Mutations in a minibinder against EspC

The target is the excreted virulence factor EspC (type VII ESX diderm) from Asanoa, possibly a single domain of it.

Target sequence: MADLGVDSAALRYSGGGVRNTAEDMSQRLAAFQSELASYGQPWGNDDLGSLIGMAYETVLDVAMDCITENLGGLAEDGAGLVGMADSYDAVEQENVAGSQAFDGRLG

Starting binder sequence: LREKLEAMTTHEIFSYVPDKLAEYIDLLAEYDASDDEEEVAKARKTRAIFSKAREQLKAFRADVPP

Folding the sequences together gives this model.
């Protein structure tokens, strides 16, 4: 429970870092895939190179799909940590607001 | 293939793909003995592309969080 209890800023920083890293890698991966697509299929269609080229495309397509999904999940995990930090901040804000309830504020 | 890769971690996928590319590069090197200049040129271009992809994926792997 509240072993991290004081430092929602550290939690937000860590969660944001994970999210930013995952998003940055996703963008770099998309740029990489675009670069690969721009090369076309230099191996041709009807020889040993074609067989290797088809194997290459199959491996790359599936691998990129799997990596993209994993990075998306990591970005969601980072956002979840930020959300936990927001929850701690909301609790702290409620404590401060409770102390200031008589401060002549009209909502 | 999809089932195999879906069971892997991101680090494992970034290791698996460069290793497969190295295999493909080695197989394409056999075309250096071909008398067909067009086939030699295709294989060399393909090897260059696979080598570039392999190096870029290794750089990604170095940046992947554990």
């Amino acid at each position: 429970m509240a072993d991290l209890g004081v430092d929602s800023a550290a939690l937000r920083y860590s969660g944001g870092g994970v999210r930013n890293t995952a998003e940055d890698m996703s963008q770099r991966l998309a740029a990489f895939q675009s670069e690969l697509a721009s090369y076309g299929q230099p191996w041709g269609n009807d020889d040993l190179g074609s067989l290797i080229g088809m194997a290459y495309e199959t491996v790359l397509d599936v691998a990129m799909d799997c990596i993209t999904e994993n990075l998306g999940g990591l970005a969601e995990d980072g956002a979840g940590l930020v959300g936990m930090a927001d929850s701690y901040d909301a609790v702290e804000q409620e404590n401060v607001a409770g102390s200031q309830a008589f401060d002549g504020r009209l909502g | 293939l999809r089932e195999k890769l879906e069971a892997m971690t991101t680090h494992e996928i970034f290791s698996y793909v460069p290793d497969k590319l190295a295999e493909y590069i080695d197989l394409l090197a056999e075309y250096d003995a071909s008398d067909d200049e067009e086939e030699v040129a295709k294989a060399r271009k393909t090897r260059a592309i696979f080598s570039k992809a392999r190096e870029q994926l290794k750089a990604f792997r170095a940046d992947v969080p554990p």

All structures and outcomes described here are model predictions, not experimental measurements.

The first variant takes the starting binder as its parent and changes leucine 1 to phenylalanine, glutamate 6 to aspartate and leucine 28 to phenylalanine. Leu1 rests on the target's Thr58, Val59 and Val62, Glu6 grazes its Cys66, and Leu28 meets its Ile52. The variant ranks worse. The model cannot place it reliably, so there are no contacts to explain why.

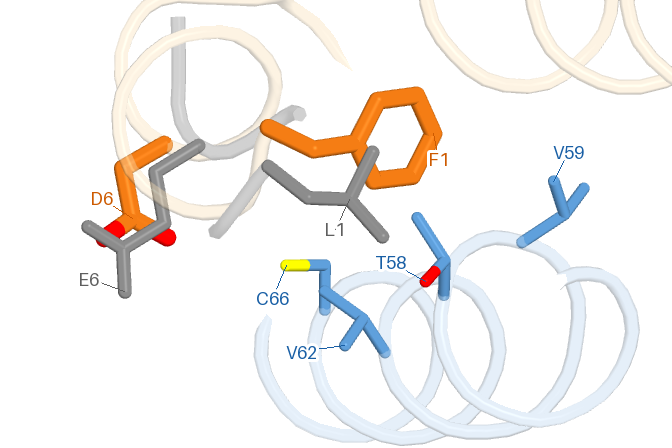
Leucine 1 to phenylalanine and glutamate 6 to aspartate, with old side chains gray, new ones orange, and target Thr58, Val59, Val62 and Cys66 blue. Here and below, any dashes link polar atoms that lie close in one sampled model; the text counts only contacts that most of the models share.

Next come isoleucine 13 to serine, isoleucine 49 to tryptophan and lysine 52 to tyrosine. Ile13 lies against target Ala63 and Ile67, and Ile49 against target Tyr39 and Pro42. Lys52 forms a salt bridge with the target's Glu35 and a hydrogen bond with its Tyr39. Predicted affinity falls sharply, and no dependable complex emerges. Lost hydrophobic contact, crowding by tryptophan or the missing charge could each contribute.

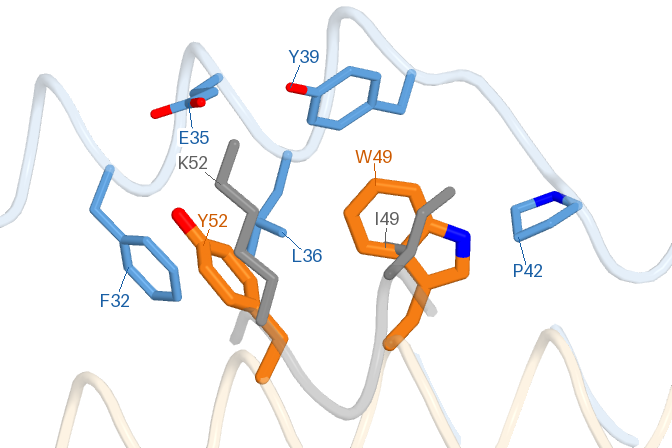
Isoleucine 49 to tryptophan and lysine 52 to tyrosine, near target Glu35, Tyr39 and Pro42.

Another variant combines leucine 1 to methionine, isoleucine 13 to alanine and tyrosine 31 to phenylalanine. Leu1 and Ile13 cover the target helix between Thr58 and Ile67, while Tyr31 leans on target Leu48 and hydrogen bonds to the backbone there and at Gly49. The calculation strongly disfavors this set and leaves its placement uncertain. Alanine may cover too little surface, and phenylalanine lacks tyrosine's hydrogen-bonding hydroxyl.

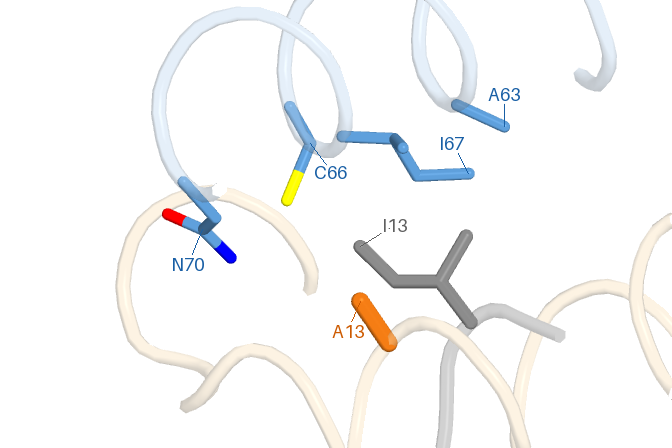
Isoleucine 13 to alanine, with target Ala63, Cys66, Ile67 and Asn70.

Leucine 28 to phenylalanine returns with phenylalanine 50 to isoleucine and aspartate 63 to glutamate. Leu28 touches target Ile52, Phe50 sits among target Trp43, Ile52 and Tyr56, and Asp63 pairs with target Arg28. The ranking is essentially unchanged, and the parent stays. Phe28 and Glu63 keep their predecessors' partners, while Ile50 retains only Tyr56. These positions appear to tolerate some changes that preserve hydrophobicity or charge.

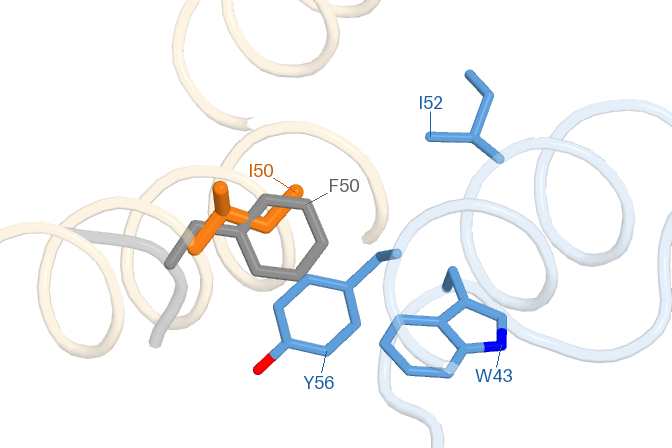
Phenylalanine 50 to isoleucine, with target Trp43, Ile52 and Tyr56.

The following variant changes arginine 2, leucine 5 and leucine 28 each to lysine. Arg2 touches the target's Val62 and pairs with its Asp65, Leu5 covers its Val62 and Ala63, and Leu28 meets its Ile52. By the model, this binder is much less likely to bind. It has no trustworthy pose, but putting charged groups against hydrophobic target surface is a plausible cost.

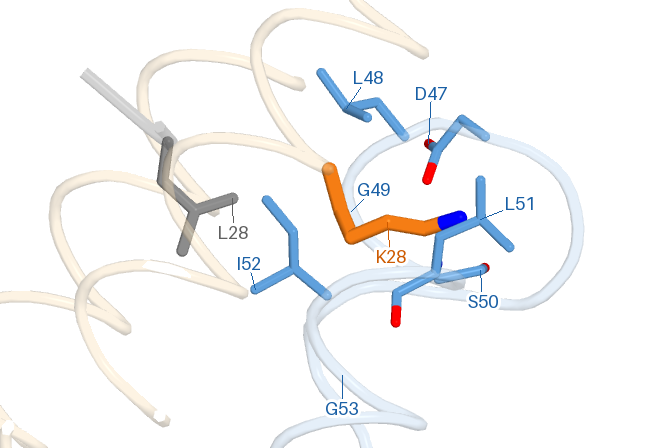
Leucine 28 to lysine, overlaid on the parent's pose beside target Asp47 through Gly53.

Lysine 42 to arginine is tried with arginine 47 to methionine and phenylalanine 60 to methionine. Lys42 only skims the target loop around Trp43, Arg47 has no lasting partner, and Phe60 lies on target Arg28, Leu29 and Phe32. Predicted affinity rises greatly, and this becomes the parent. Arg42 rests against Trp43 and forms a salt bridge with target Asp46. Met60 keeps the phenylalanine's contacts and adds target Met25. Arginine's reach and methionine's flexibility may both help, though neither is tested alone.

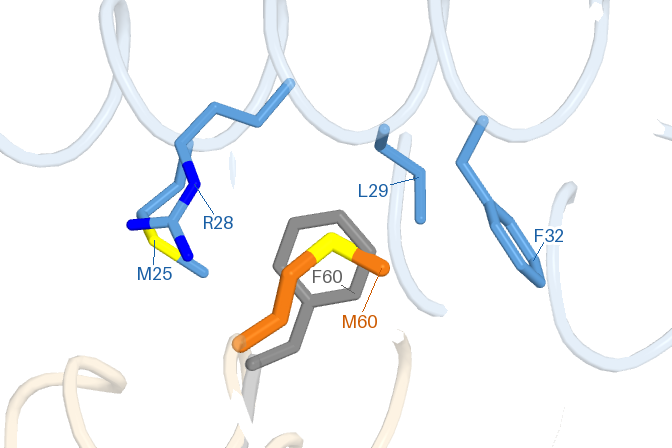
Phenylalanine 60 to methionine, with target Met25, Arg28, Leu29 and Phe32.

On this parent, the mutations are glutamate 6 to isoleucine, lysine 20 to tyrosine and lysine 52 to valine. Glu6 sits near the like charge of target Glu69, Lys20 touches target Val59, and Lys52 bonds to target Glu35 and Tyr39. The variant ranks far worse. Ile6 brushes target Cys66 and Tyr20 adds target Ala55, but Val52 hardly reaches Glu35. Losing that salt bridge, along with the one from Arg2 to target Asp65, probably outweighs the added contact.

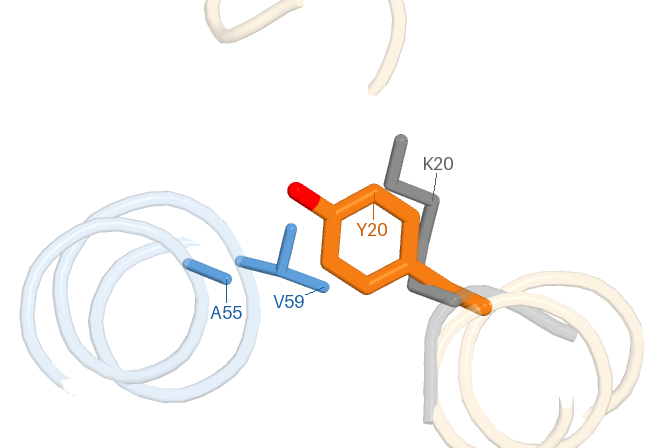
Lysine 20 to tyrosine, with target Ala55 and Val59.

Threonine 10 to leucine accompanies tyrosine 24 to histidine and arginine 42 to lysine. Thr10 hydrogen bonds to target Asn70, Tyr24 covers target Ile52, Ala55 and Tyr56, and Arg42 holds target Trp43 and Asp46. Predicted affinity is much lower. Lys42 keeps both partners, whereas Leu10 touches target Ile67 and Asn70 without the hydrogen bond, and His24 retains only Ala55. Positions 10 and 24 are therefore the likelier causes.

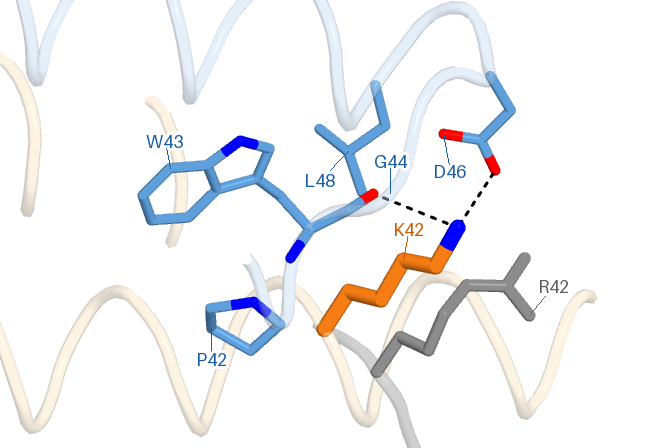
Arginine 42 to lysine, with target Pro42, Trp43, Gly44 and Asp46.

The next set is valine 17 to leucine, lysine 20 to alanine and aspartate 35 to proline. Val17 touches target Leu60, Lys20 touches target Val59, and Asp35 lies in a binder loop without steady contact. The calculation favors the variant, so all three mutations carry forward. Leu17 reaches target Ala63 as well as Leu60, while Ala20 and Pro35 have no regular partners. Leucine may fill the hydrophobic interface better, and proline may stiffen the loop.

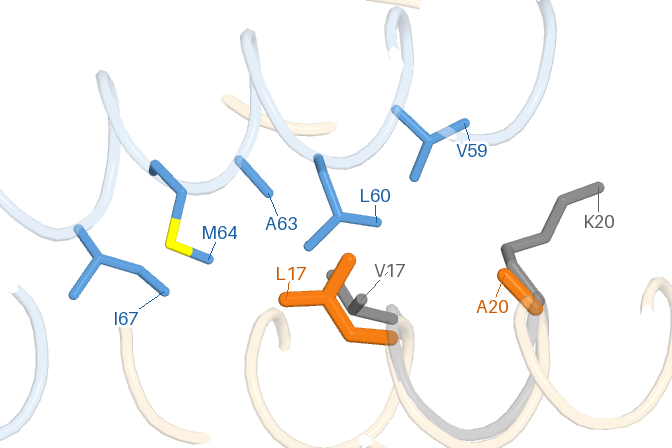
Valine 17 to leucine and lysine 20 to alanine, near target Val59, Leu60 and Ala63.

Tyrosine 16 to tryptophan comes with tyrosine 24 to lysine and methionine 60 to tryptophan. Tyr16 grazes target Val59, Tyr24 covers target Ile52, Ala55 and Tyr56, and Met60 sits among target Met25, Arg28, Leu29 and Phe32. Predicted affinity falls steeply. Trp16 only brushes target Ala63, and Trp60 keeps the methionine's partners. Lys24 touches Ala55 and Val59 but leaves Ile52 and Tyr56, which suggests the lost ring matters, although the tryptophans' bulk may also cost something.

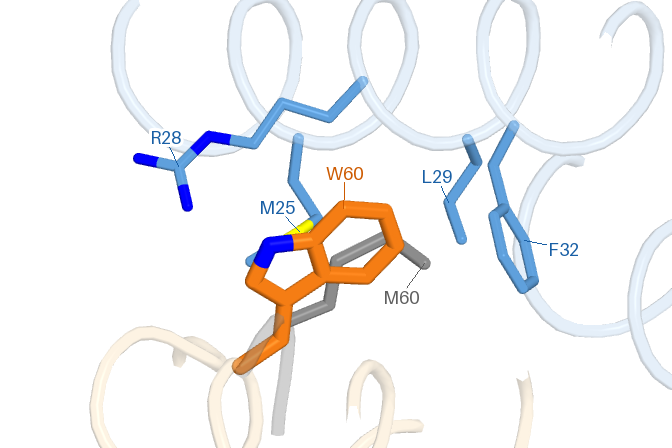
Methionine 60 to tryptophan, with target Met25, Arg28, Leu29 and Phe32.

Another variant carries threonine 10 to tyrosine, arginine 42 to methionine and methionine 60 to valine. Thr10 contacts target Ile67 and Asn70, Arg42 engages the target loop from Pro42 to Asp46, and Met60 covers the patch around target Leu29. It ranks far worse, and the model settles on no clear arrangement. The cause cannot be assigned, though methionine cannot form arginine's salt bridge and tyrosine may be too large for position 10.

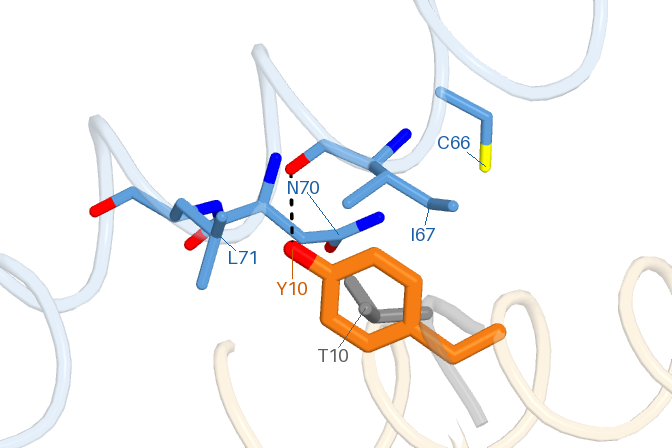
Threonine 10 to tyrosine, with target Cys66, Ile67, Asn70 and Leu71.

Leucine 17 to valine is combined with leucine 28 to serine and threonine 46 to isoleucine. Leu17 meets target Leu60 and Ala63, and Leu28 meets target Ile52. Thr46 touches target Pro42 and Trp43, hydrogen bonding to the Pro42 backbone. The model rates binding as much less likely. Val17 shifts to target Val59, Ser28 scarcely reaches Ile52, and Ile46 gains Ile52 but loses the hydrogen bond. Binder Tyr24 and Leu27 also leave Ile52, so poorer coverage there may add to the polar loss.

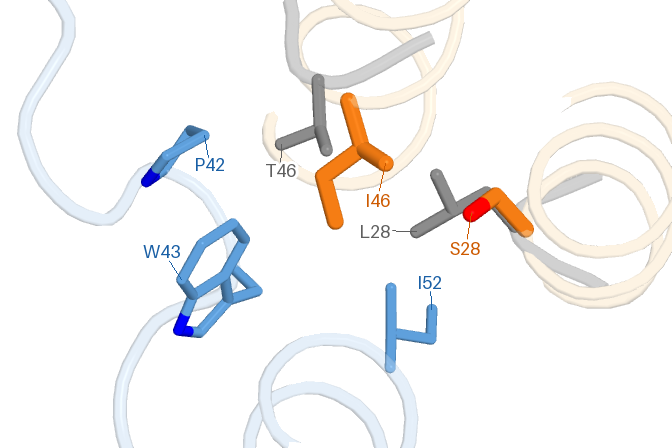
Threonine 46 to isoleucine and leucine 28 to serine, with target Pro42, Trp43 and Ile52.

In the binder's second helix, a variant changes tyrosine 24 to isoleucine, leucine 27 to methionine and glutamate 30 to aspartate. Tyr24 spans target Ile52, Ala55 and Tyr56, Leu27 shares Ile52, and Glu30 skims target Leu48. It is heavily disfavored by the calculation. Met27 adds target Leu51, Asp30 makes no lasting contact, and Ile24 misses Tyr56. Histidine and lysine at position 24 also miss Tyr56, suggesting that a large aromatic ring is needed to reach it.

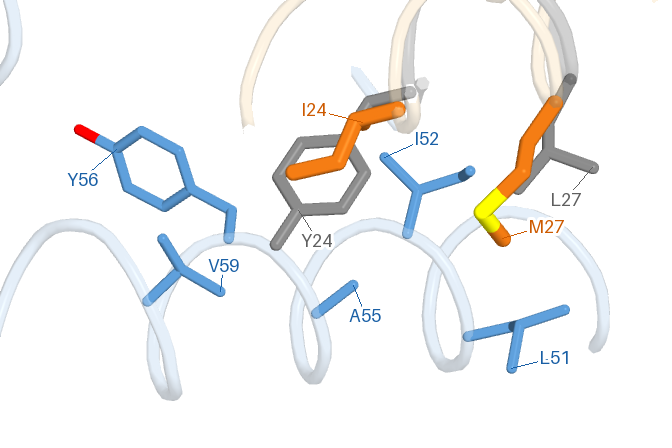
Tyrosine 24 to isoleucine and leucine 27 to methionine, near target Leu51, Ile52, Ala55 and Tyr56.

Glutamate 37 to proline is tried alongside phenylalanine 50 to tyrosine and aspartate 63 to glutamate. Glu37 has no steady partner, Phe50 rests on target Trp43 and Tyr56, and Asp63 pairs with target Arg28. Predicted affinity is far lower. Tyr50 keeps its partners and adds target Ile52, and Glu63 keeps the salt bridge, so these contacts do not explain the drop. A buried hydroxyl or a proline in the third helix might disturb the fit, as binder Tyr24 loses Ile52.

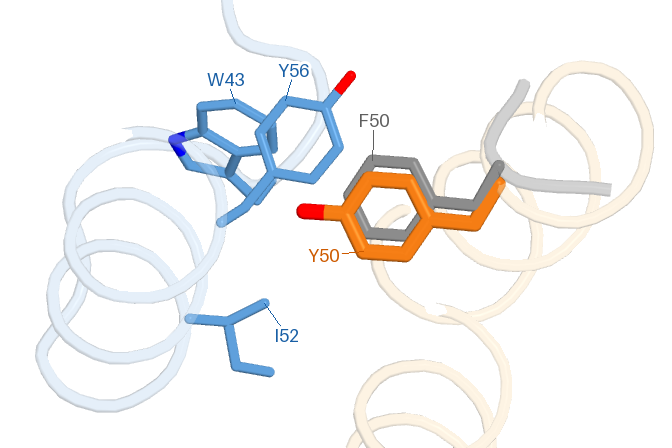
Phenylalanine 50 to tyrosine, with target Trp43, Ile52 and Tyr56.

Next are leucine 5 to phenylalanine, phenylalanine 14 to isoleucine and tyrosine 31 to arginine. Leu5 covers target Val62 and Ala63, and Phe14 target Met25 and Ile67. Tyr31 touches the target's Leu48 and hydrogen bonds to its Asp46 and Gly49 backbone. This variant ranks worse. Phe5 adds target Val59 and Cys66, Ile14 keeps only Ile67, and Arg31 forms a salt bridge with Asp46 while staying on Leu48. The lost backbone bond and Met25 contact may outweigh those gains.

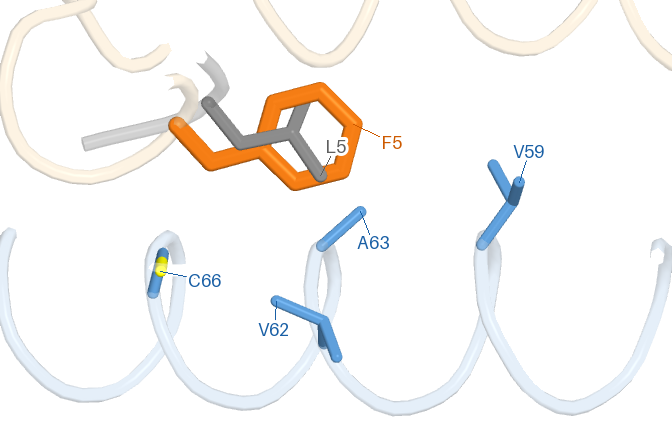
Leucine 5 to phenylalanine, with target Val59, Val62, Ala63 and Cys66.

Glutamate 6 to arginine comes with proline 18 to isoleucine and alanine 59 to glutamate. Glu6 lightly touches target Cys66, Pro18 has no regular partner, and Ala59 grazes target Arg28. Predicted affinity is higher, making this the new parent. Arg6 forms a salt bridge with target Glu69, while Ile18 and Glu59 engage the target no more than their predecessors. Matching the acidic Glu69 is a plausible reason, though removing a proline from the second helix could also help.

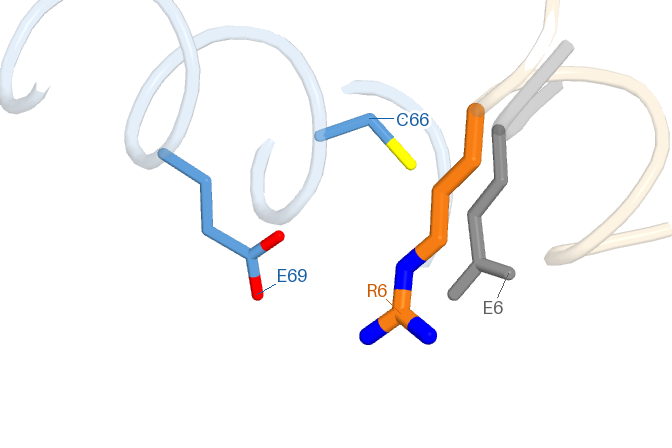
Glutamate 6 to arginine, with target Cys66 and Glu69.

A further variant has threonine 10 to serine, leucine 17 to tryptophan and threonine 46 to leucine. Thr10 contacts target Ile67 and Asn70, and Leu17 target Leu60. Thr46 lies on target Pro42 and Trp43, now bonding to the Trp43 backbone. By the model, the variant is less likely to bind. Trp17 spreads across target Phe32, Val59, Leu60, Ala63, Met64 and Ile67, but Ser10 keeps only the Asn70 bond and Leu46 loses its backbone bond. Binder Tyr31 also loses its hydrogen bonds, so broader hydrophobic contact apparently does not compensate.

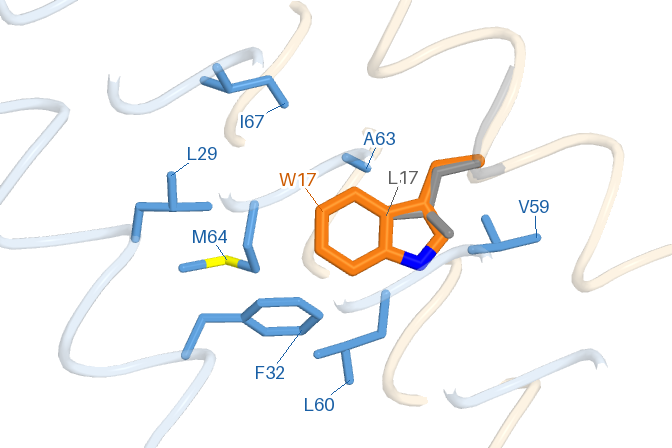
Leucine 17 to tryptophan, near target Phe32, Val59, Leu60, Ala63, Met64 and Ile67.

Arginine 6 to methionine is combined with leucine 21 to tryptophan and threonine 46 to leucine. Arg6 pairs with target Glu69, Leu21 touches target Tyr56, and Thr46 bonds to the backbone of target Trp43. Predicted affinity falls by a wide margin. Trp21 adds target Phe32, Leu36 and Leu60, but Met6 gives up the salt bridge and Leu46 the hydrogen bond. Every variant replacing Thr46 also separates Tyr24 from target Ile52 and breaks the bond from Tyr31 to target Asp46, suggesting that larger hydrophobic residues here unsettle the neighboring interface.

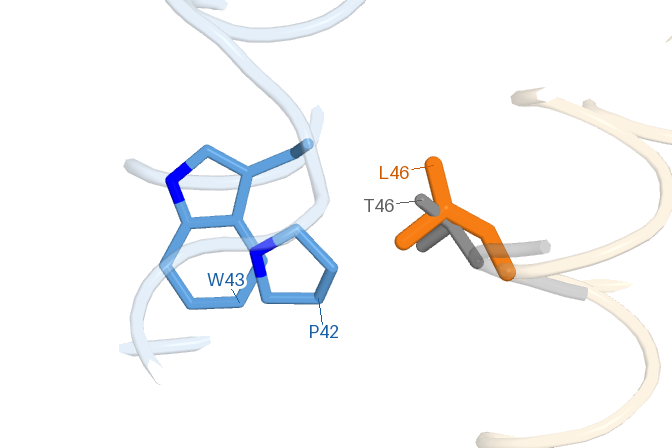
Threonine 46 to leucine, with target Pro42 and Trp43.

The best design is the last parent, which ranks far better than the start and has a confidently predicted interface. Its new residues are Arg6, Leu17, Ile18, Ala20, Pro35, Arg42, Met47, Glu59 and Met60.

Final binder sequence: LREKLRAMTTHEIFSYLIDALAEYIDLLAEYDASPDEEEVARARKTMAIFSKAREQLKEMRADVPP

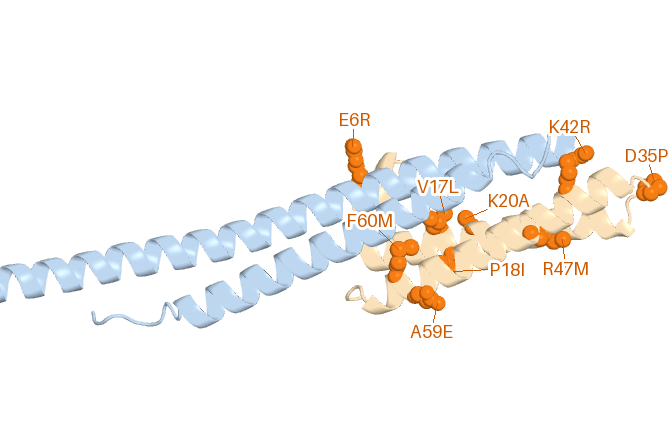
The final complex, with the target pale blue, the binder pale orange, and side chains that differ from the start as orange spheres.

Against this target, the predictions favor a hydrophobic center bordered by matched polar groups, although each position's role is inferred from mutations made together. Binder Leu5, Ile13, Phe14 and Leu17 cover the target helix from Leu60 to Ile67. Tyrosine at 24 and hydrophobic side chains at 28 and 50 cover target Trp43, Ile52 and Tyr56, and a flexible methionine at 60 suits the patch from target Met25 to Phe32.

Around that center, the model prefers positive charges at binder positions 6, 42 and 52, facing target Glu69, Asp46 and Glu35, and an acidic residue at 63, facing target Arg28. It also favors keeping the hydrogen bonds of binder Thr10, Tyr31 and Thr46. The changes to avoid, by these predictions, are small or charged replacements for binder Leu5, Ile13 and Leu28, removal of Tyr24, and extra bulk that comes at the expense of hydrogen bonds or salt bridges.